How does a small protein grip a site made largely of β-strands, where backbone groups need hydrogen-bond partners and greasy side chains lie among polar and charged ones? That is the problem posed by UPF0235 protein JZK55_21320 from Nitrospirota. Every structure and binding change here is computed, not measured.

Target sequence: MDLPHIKVKDGIIIQVKVTPRSSKREIAGVEGNIIRIKLTAPPVGGAANEQLIELLSKTLSIKKGNIEIVKGDSSRCKIIKIKGLSEEVLKMRIL

Starting 64-residue minibinder: SLELVMEIKAGGKTYYVYANKFQEKKAIEAQIARLKKLAKEQPDNNDAMLFYFAVRALDEILAQ

The binder's first strand pairs with the target backbone at H5 and K7, while its second helix covers target I6, I13 and V70. This design is the current lead until a variant outranks it.

## Step 1: Tyrosine on the strand

Which binds more strongly, K9->Y or the current lead?

Result: Neither; their predicted binding looks equivalent, so the lead stays.

Both binder residues hydrogen-bond to target H5 through the backbone. Tyrosine gives up lysine's salt bridge to target E87 but gains contact with target K7, apparently an even trade.

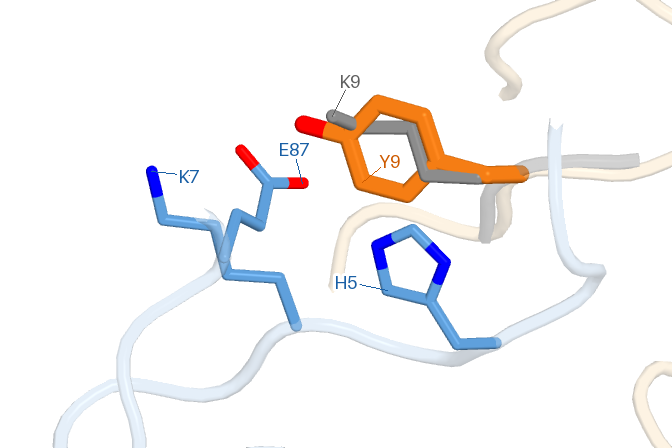
K9->Y beside target H5, K7 and E87, with the old side chain gray, the new one orange and target residues blue. Dashes in these pictures mark polar contacts in a single prediction; the text goes by what most predictions agree on, which may be fewer bonds.

## Step 2: Strand and helix together

Would K9->Y + A54->G disrupt binding?

Result: No, it enhances predicted binding and becomes the current lead.

Binder Y9 again loses the salt bridge and keeps target H5, but now lies against target M1 and D2 and hydrogen-bonds to M1's backbone. Binder D47 eases away from target P4. Only the helix glycine distinguishes this variant from step 1, yet position 54 has no lasting target contact before or after. Its benefit alongside Y9 is presumably indirect, perhaps a change in how the helix settles.

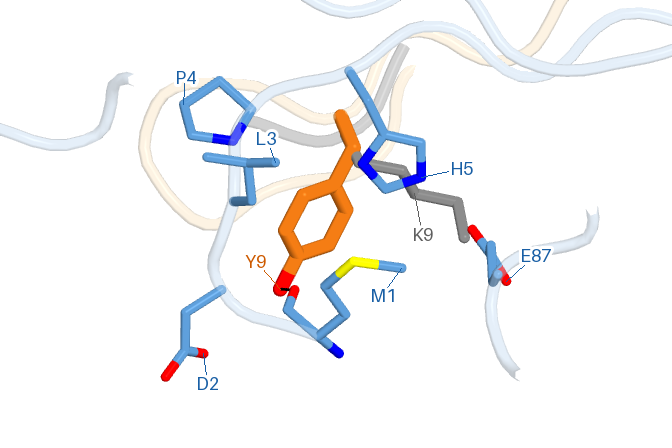
K9->Y with target M1, D2, H5 and E87.

## Step 3: An acid at position 9

What does Y9->E do to the interaction?

Result: It greatly loosens the predicted interaction, and Y9 stays.

Tyrosine's contacts with target M1, D2 and H5 give way to a complex that cannot be placed reliably. Repulsion from target D2 and E87 is a plausible cause, though only an inference.

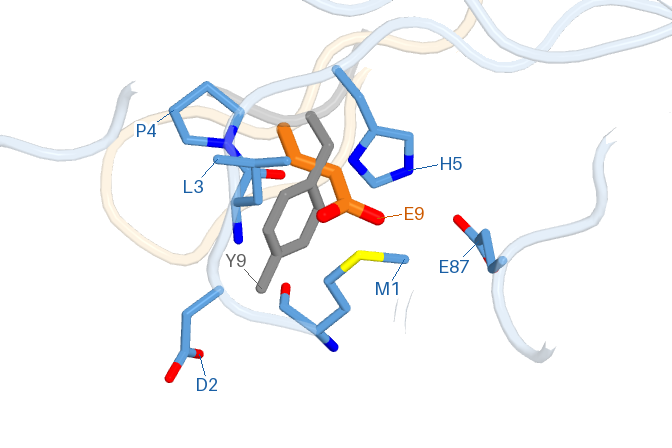
Y9->E laid onto the earlier design's pose, near target D2, H5 and E87.

## Step 4: Early in the second helix

How would you characterise the impact of N46->E + M49->F on the bound state?

Result: The modelled bound state is strongly destabilised; neither edit is kept.

Binder position 46 retains its backbone hydrogen bond to target Q15 and now also rests against it. Binder F49 keeps methionine's contact with target K71 and adds I79. These contacts do not explain the loss, and neither edit can be singled out.

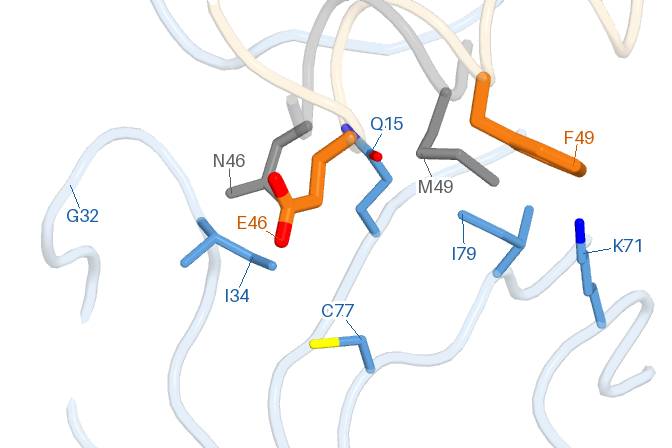
N46->E + M49->F with target Q15, G32, K71 and I79.

## Step 5: Positions 53 and 55

What would you expect from F53->K + V55->I?

Result: Expect much weaker binding, by the prediction. The lead stands.

Binder F53 spans target I6, I13, V70 and I79, whereas lysine reaches only I6. Binder position 55 makes no steady contact either way. Putting a charge on this hydrophobic patch is the likelier problem, although the edits are not separated.

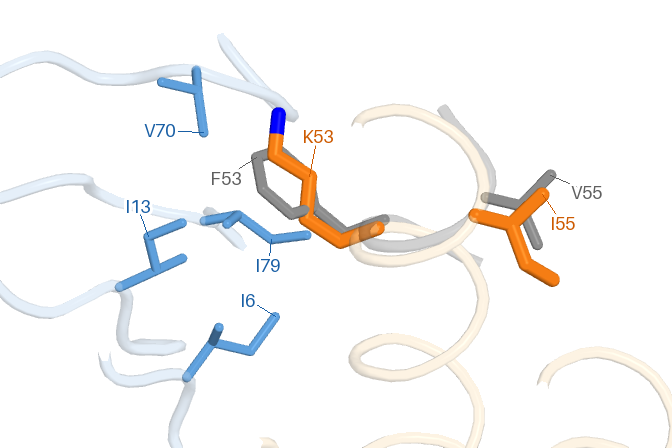
F53->K + V55->I with target I6, I13, V70 and I79.

## Step 6: Aliphatic side chains

Would V5->L + N46->I be preferred for engaging the target?

Result: No, the current lead is predicted to bind far better and is retained.

In the lead, binder V5 on the strand grazes target V8, and binder N46 bonds through its backbone to target Q15. The variant's placement is too uncertain to show which edit does the harm.

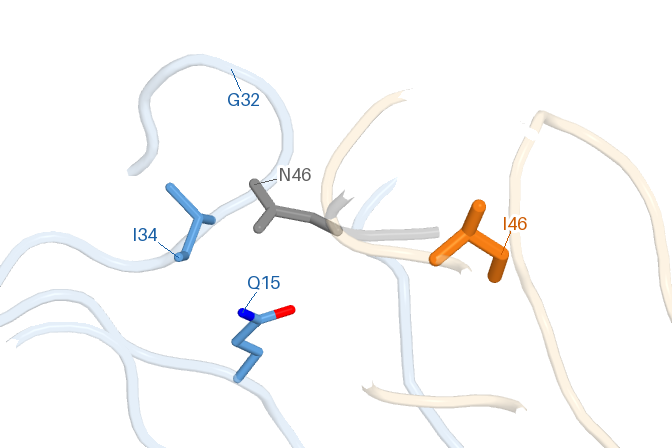
N46->I with target Q15, G32 and I34.

## Step 7: Glycine at position 46

How does N46->G rank against the current lead?

Result: The lead has the stronger predicted binding, so N46 stays.

Glycine loses the hydrogen bond to target Q15 and only skims Q15 and I34. Binder L50 also loses Q15. New contacts, from binder D47 to target P4 and binder M49 to target Q15 and I79, do not compensate. Since the lost bond uses the binder's backbone, asparagine may help hold that backbone in place.

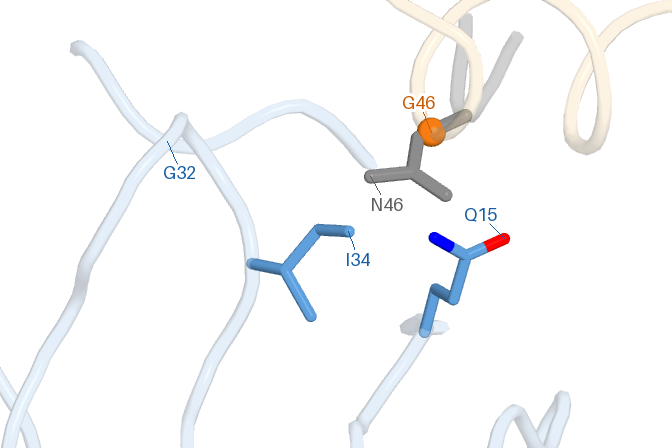
N46->G with target Q15, G32 and I34.

## Step 8: Histidine at position 9

Would Y9->H disrupt binding?

Result: No, predicted binding looks undisturbed. The lead keeps Y9.

Histidine preserves the backbone pairing and packing with target H5, exchanging the M1 and D2 contacts for a hydrogen bond to target E87. Binder E7 also comes near that like-charged E87. The gains and costs seem to cancel.

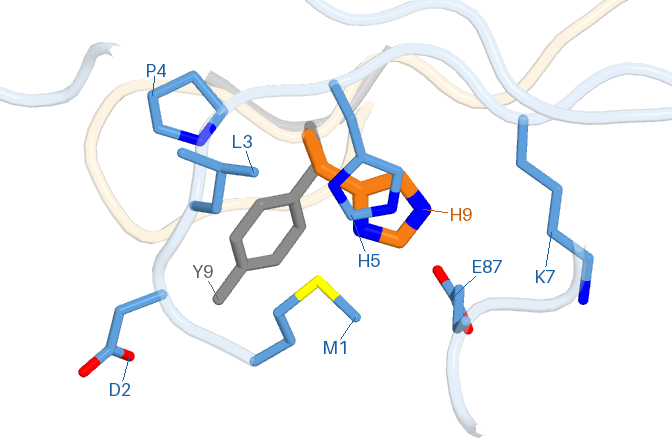
Y9->H with target M1, D2, H5 and E87.

## Step 9: Positions 7 and 53

What does E7->I + F53->M do to the interaction?

Result: It loosens the modelled interaction, and both edits are dropped.

Binder I7 keeps the backbone bond to target K7 but loses glutamate's packing there. Binder M53 holds target V70 and I79 while releasing I6 and I13, and binder M49 gains I79. A flexible chain may cover this patch less well than a ring, though either edit could carry the cost.

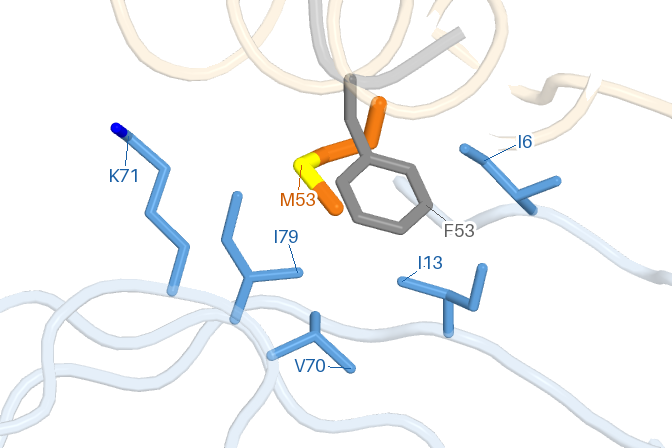
F53->M with target I6, I13, V70 and I79.

## Step 10: Moving a negative charge

How does V5->D + D47->Q affect the bound state?

Result: The computed bound state is stabilised, making this the current lead.

Where valine grazes only target V8, binder D5 also brushes target K7 and K9. Attraction to those lysines may help, although no salt bridge appears. On the helix, binder Q47 sits more firmly against target P4 than aspartate does. This step alone cannot divide the credit.

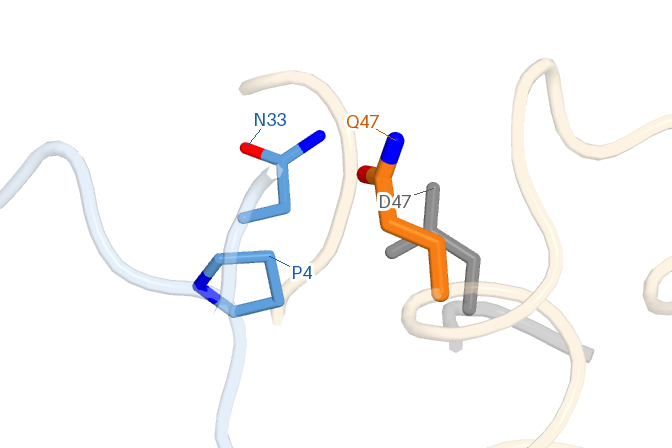
D47->Q with target P4 and N33.

## Step 11: Positions 5 and 56

What would you expect if D5->V + R56->Q were applied?

Result: Weaker binding is expected, so the lead is unchanged.

Valine gives up the light contact with target K7 and K9. On the helix, binder Q56 loses arginine's faint contact with target V70 and K71. Either peripheral loss could matter.

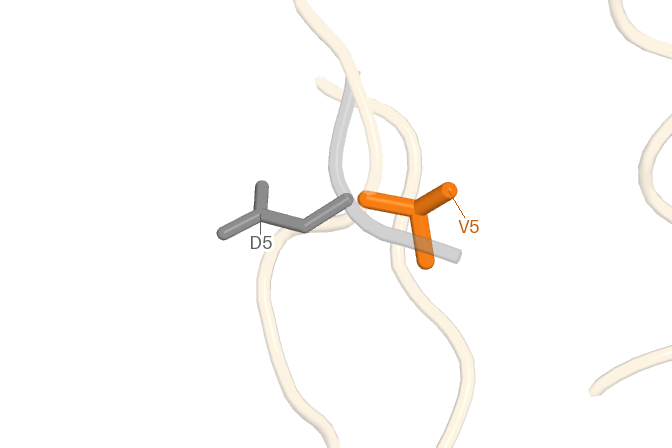
D5->V, with no target residue close enough to be drawn.

## Step 12: Aspartate at position 47

Would Q47->D be preferred over the current lead?

Result: Yes, it is predicted to bind better and takes the lead.

Binder D47 trades contact with target P4 for a hydrogen bond to target N33, and binder loop residue D44 settles against N33 too. The design now differs from the step 2 lead only by V5->D, which isolates D5 as beneficial in this background.

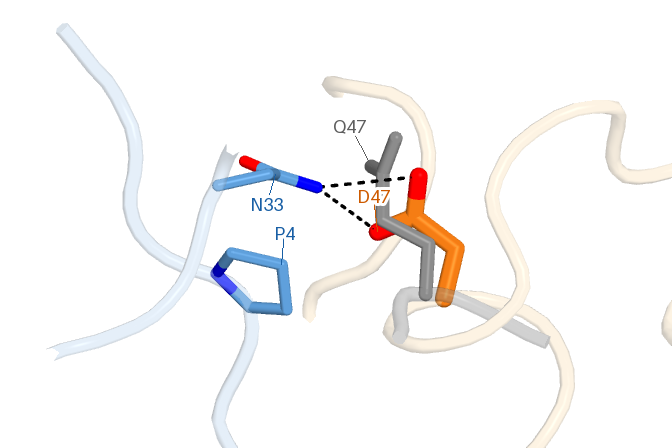
Q47->D with target P4 and N33.

## Step 13: An isomer on the strand

Which binds more strongly, I8->L or the current lead?

Result: The lead, by a wide predicted margin. I8 stays.

Both isomers contact target I6, but with leucine, binder D44 and D47 lose target N33. The local contact does not explain this. Isoleucine's β-branching suits strands, so moving the branch may shift how the whole binder sits.

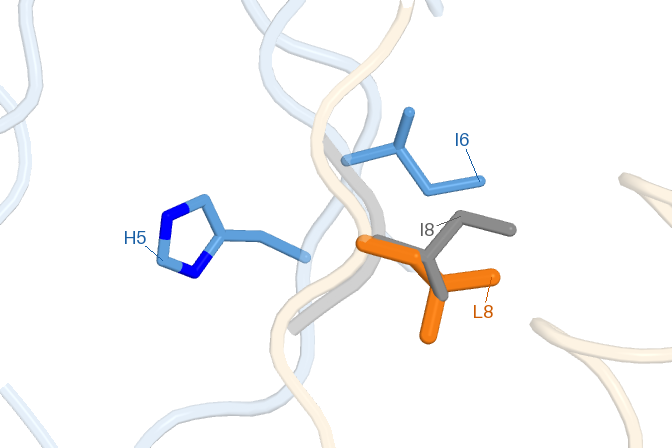
I8->L with target H5 and I6.

## Step 14: Redistributing bulk

Would L50->W + F53->L disrupt binding?

Result: Yes, predicted binding weakens, and the pair is set aside.

Binder W50 keeps leucine's contacts with target P4, H5, I6 and Q15 and adds I13 and I14, while binder M49 gains target I79. However, binder L53 retains only target I6, binder N46 loses its hydrogen bonds to target Q15 and G32, and binder D44 leaves target N33. The added coverage apparently cannot repay these losses.

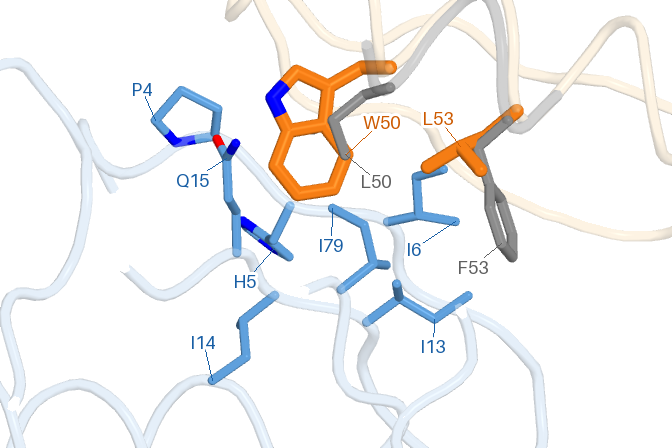
L50->W + F53->L with target P4, I6, I13, Q15 and I79.

## Step 15: Trading ring and acid

What does E7->F + Y9->E do to the interaction?

Result: It sharply loosens the predicted interaction; the lead stands.

In the lead, binder E7 pairs with target K7, while binder Y9 pairs with target H5 and now hydrogen-bonds to target D2. The variant has no trustworthy placement. Step 3 suggests E9 could suffice to cause this, leaving F7's effect unknown.

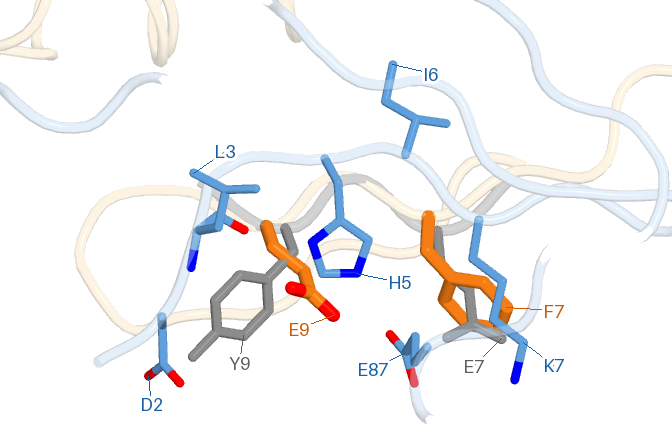
E7->F + Y9->E laid onto the earlier design's pose, near target D2, H5, K7 and E87.

## Step 16: An amide and a phenyl ring

What is the impact of E7->Q + Y9->F on the bound state?

Result: Its computed stability is essentially unaltered, and the lead remains.

Binder Q7 reproduces glutamate's contacts with target K7. Binder F9 loses target D2 but keeps H5 and gains K7. In this combination, the acid's charge and tyrosine's hydroxyl both seem dispensable.

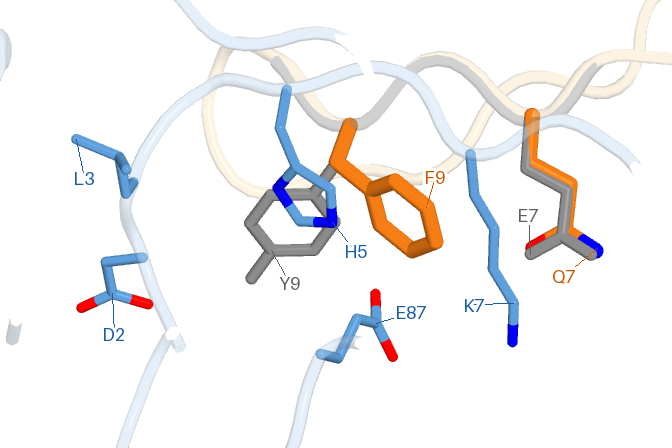
E7->Q + Y9->F with target D2, H5 and K7.

## Step 17: Positions 5 and 9

What would you expect from D5->I + Y9->K?

Result: Much weaker binding is predicted, and neither edit is kept.

Binder I5 merely grazes target V8, losing the nearby lysines. Binder K9 keeps target H5 and swaps D2 for the E87 salt bridge. Binder D44 and D47 leave target N33, with D47 moving onto P4. Lysine and tyrosine tie in step 1, which casts suspicion on losing D5, but Y9 may matter more once G54 is present.

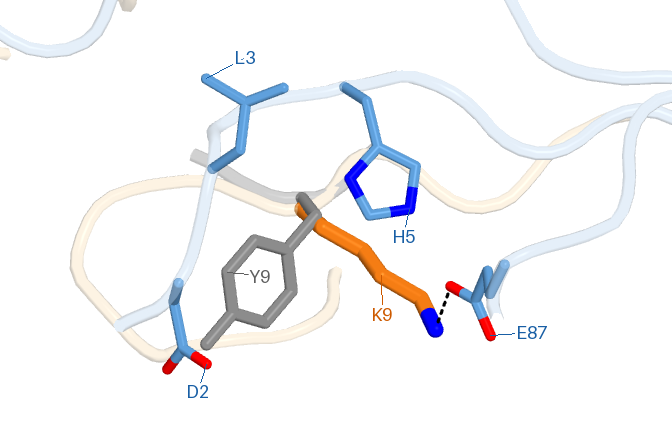
Y9->K with target D2, H5 and E87.

## What does this target want?

The best design is the step 12 lead, carrying V5->D + K9->Y + A54->G. It is predicted to bind far better than the start, with a confidently modelled interface.

Final sequence: SLELDMEIYAGGKTYYVYANKFQEKKAIEAQIARLKKLAKEQPDNNDAMLFYFGVRALDEILAQ

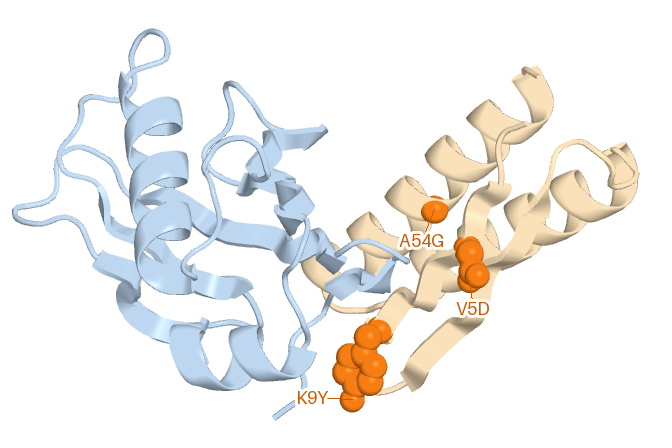
The final complex, with the target pale blue, the binder pale orange and side chains that differ from the start as orange spheres.

On the binder's strand, the predictions favor backbone pairing from positions 7 and 9 to target K7 and H5, with M6 and I8 against target I6. Position 9 suits tyrosine, with histidine comparable, as is phenylalanine alongside Q7. Aspartate is favored at position 5, near the target's lysines.

On the binder's helix, they favor keeping L50 and F53 over the hydrophobic patch, with glycine at 54. Binder D44, N46 and D47 form a polar rim against target Q15, G32 and N33.

They disfavor glutamate at binder position 9, leucine at 8 and glycine at 46. Every other replacement of N46, and every replacement of F53, also fares worse, though always with a second edit. Extra contacts alone are a poor guide: the predictions favor a binder that holds the strand pairing, hydrophobic patch and polar rim together.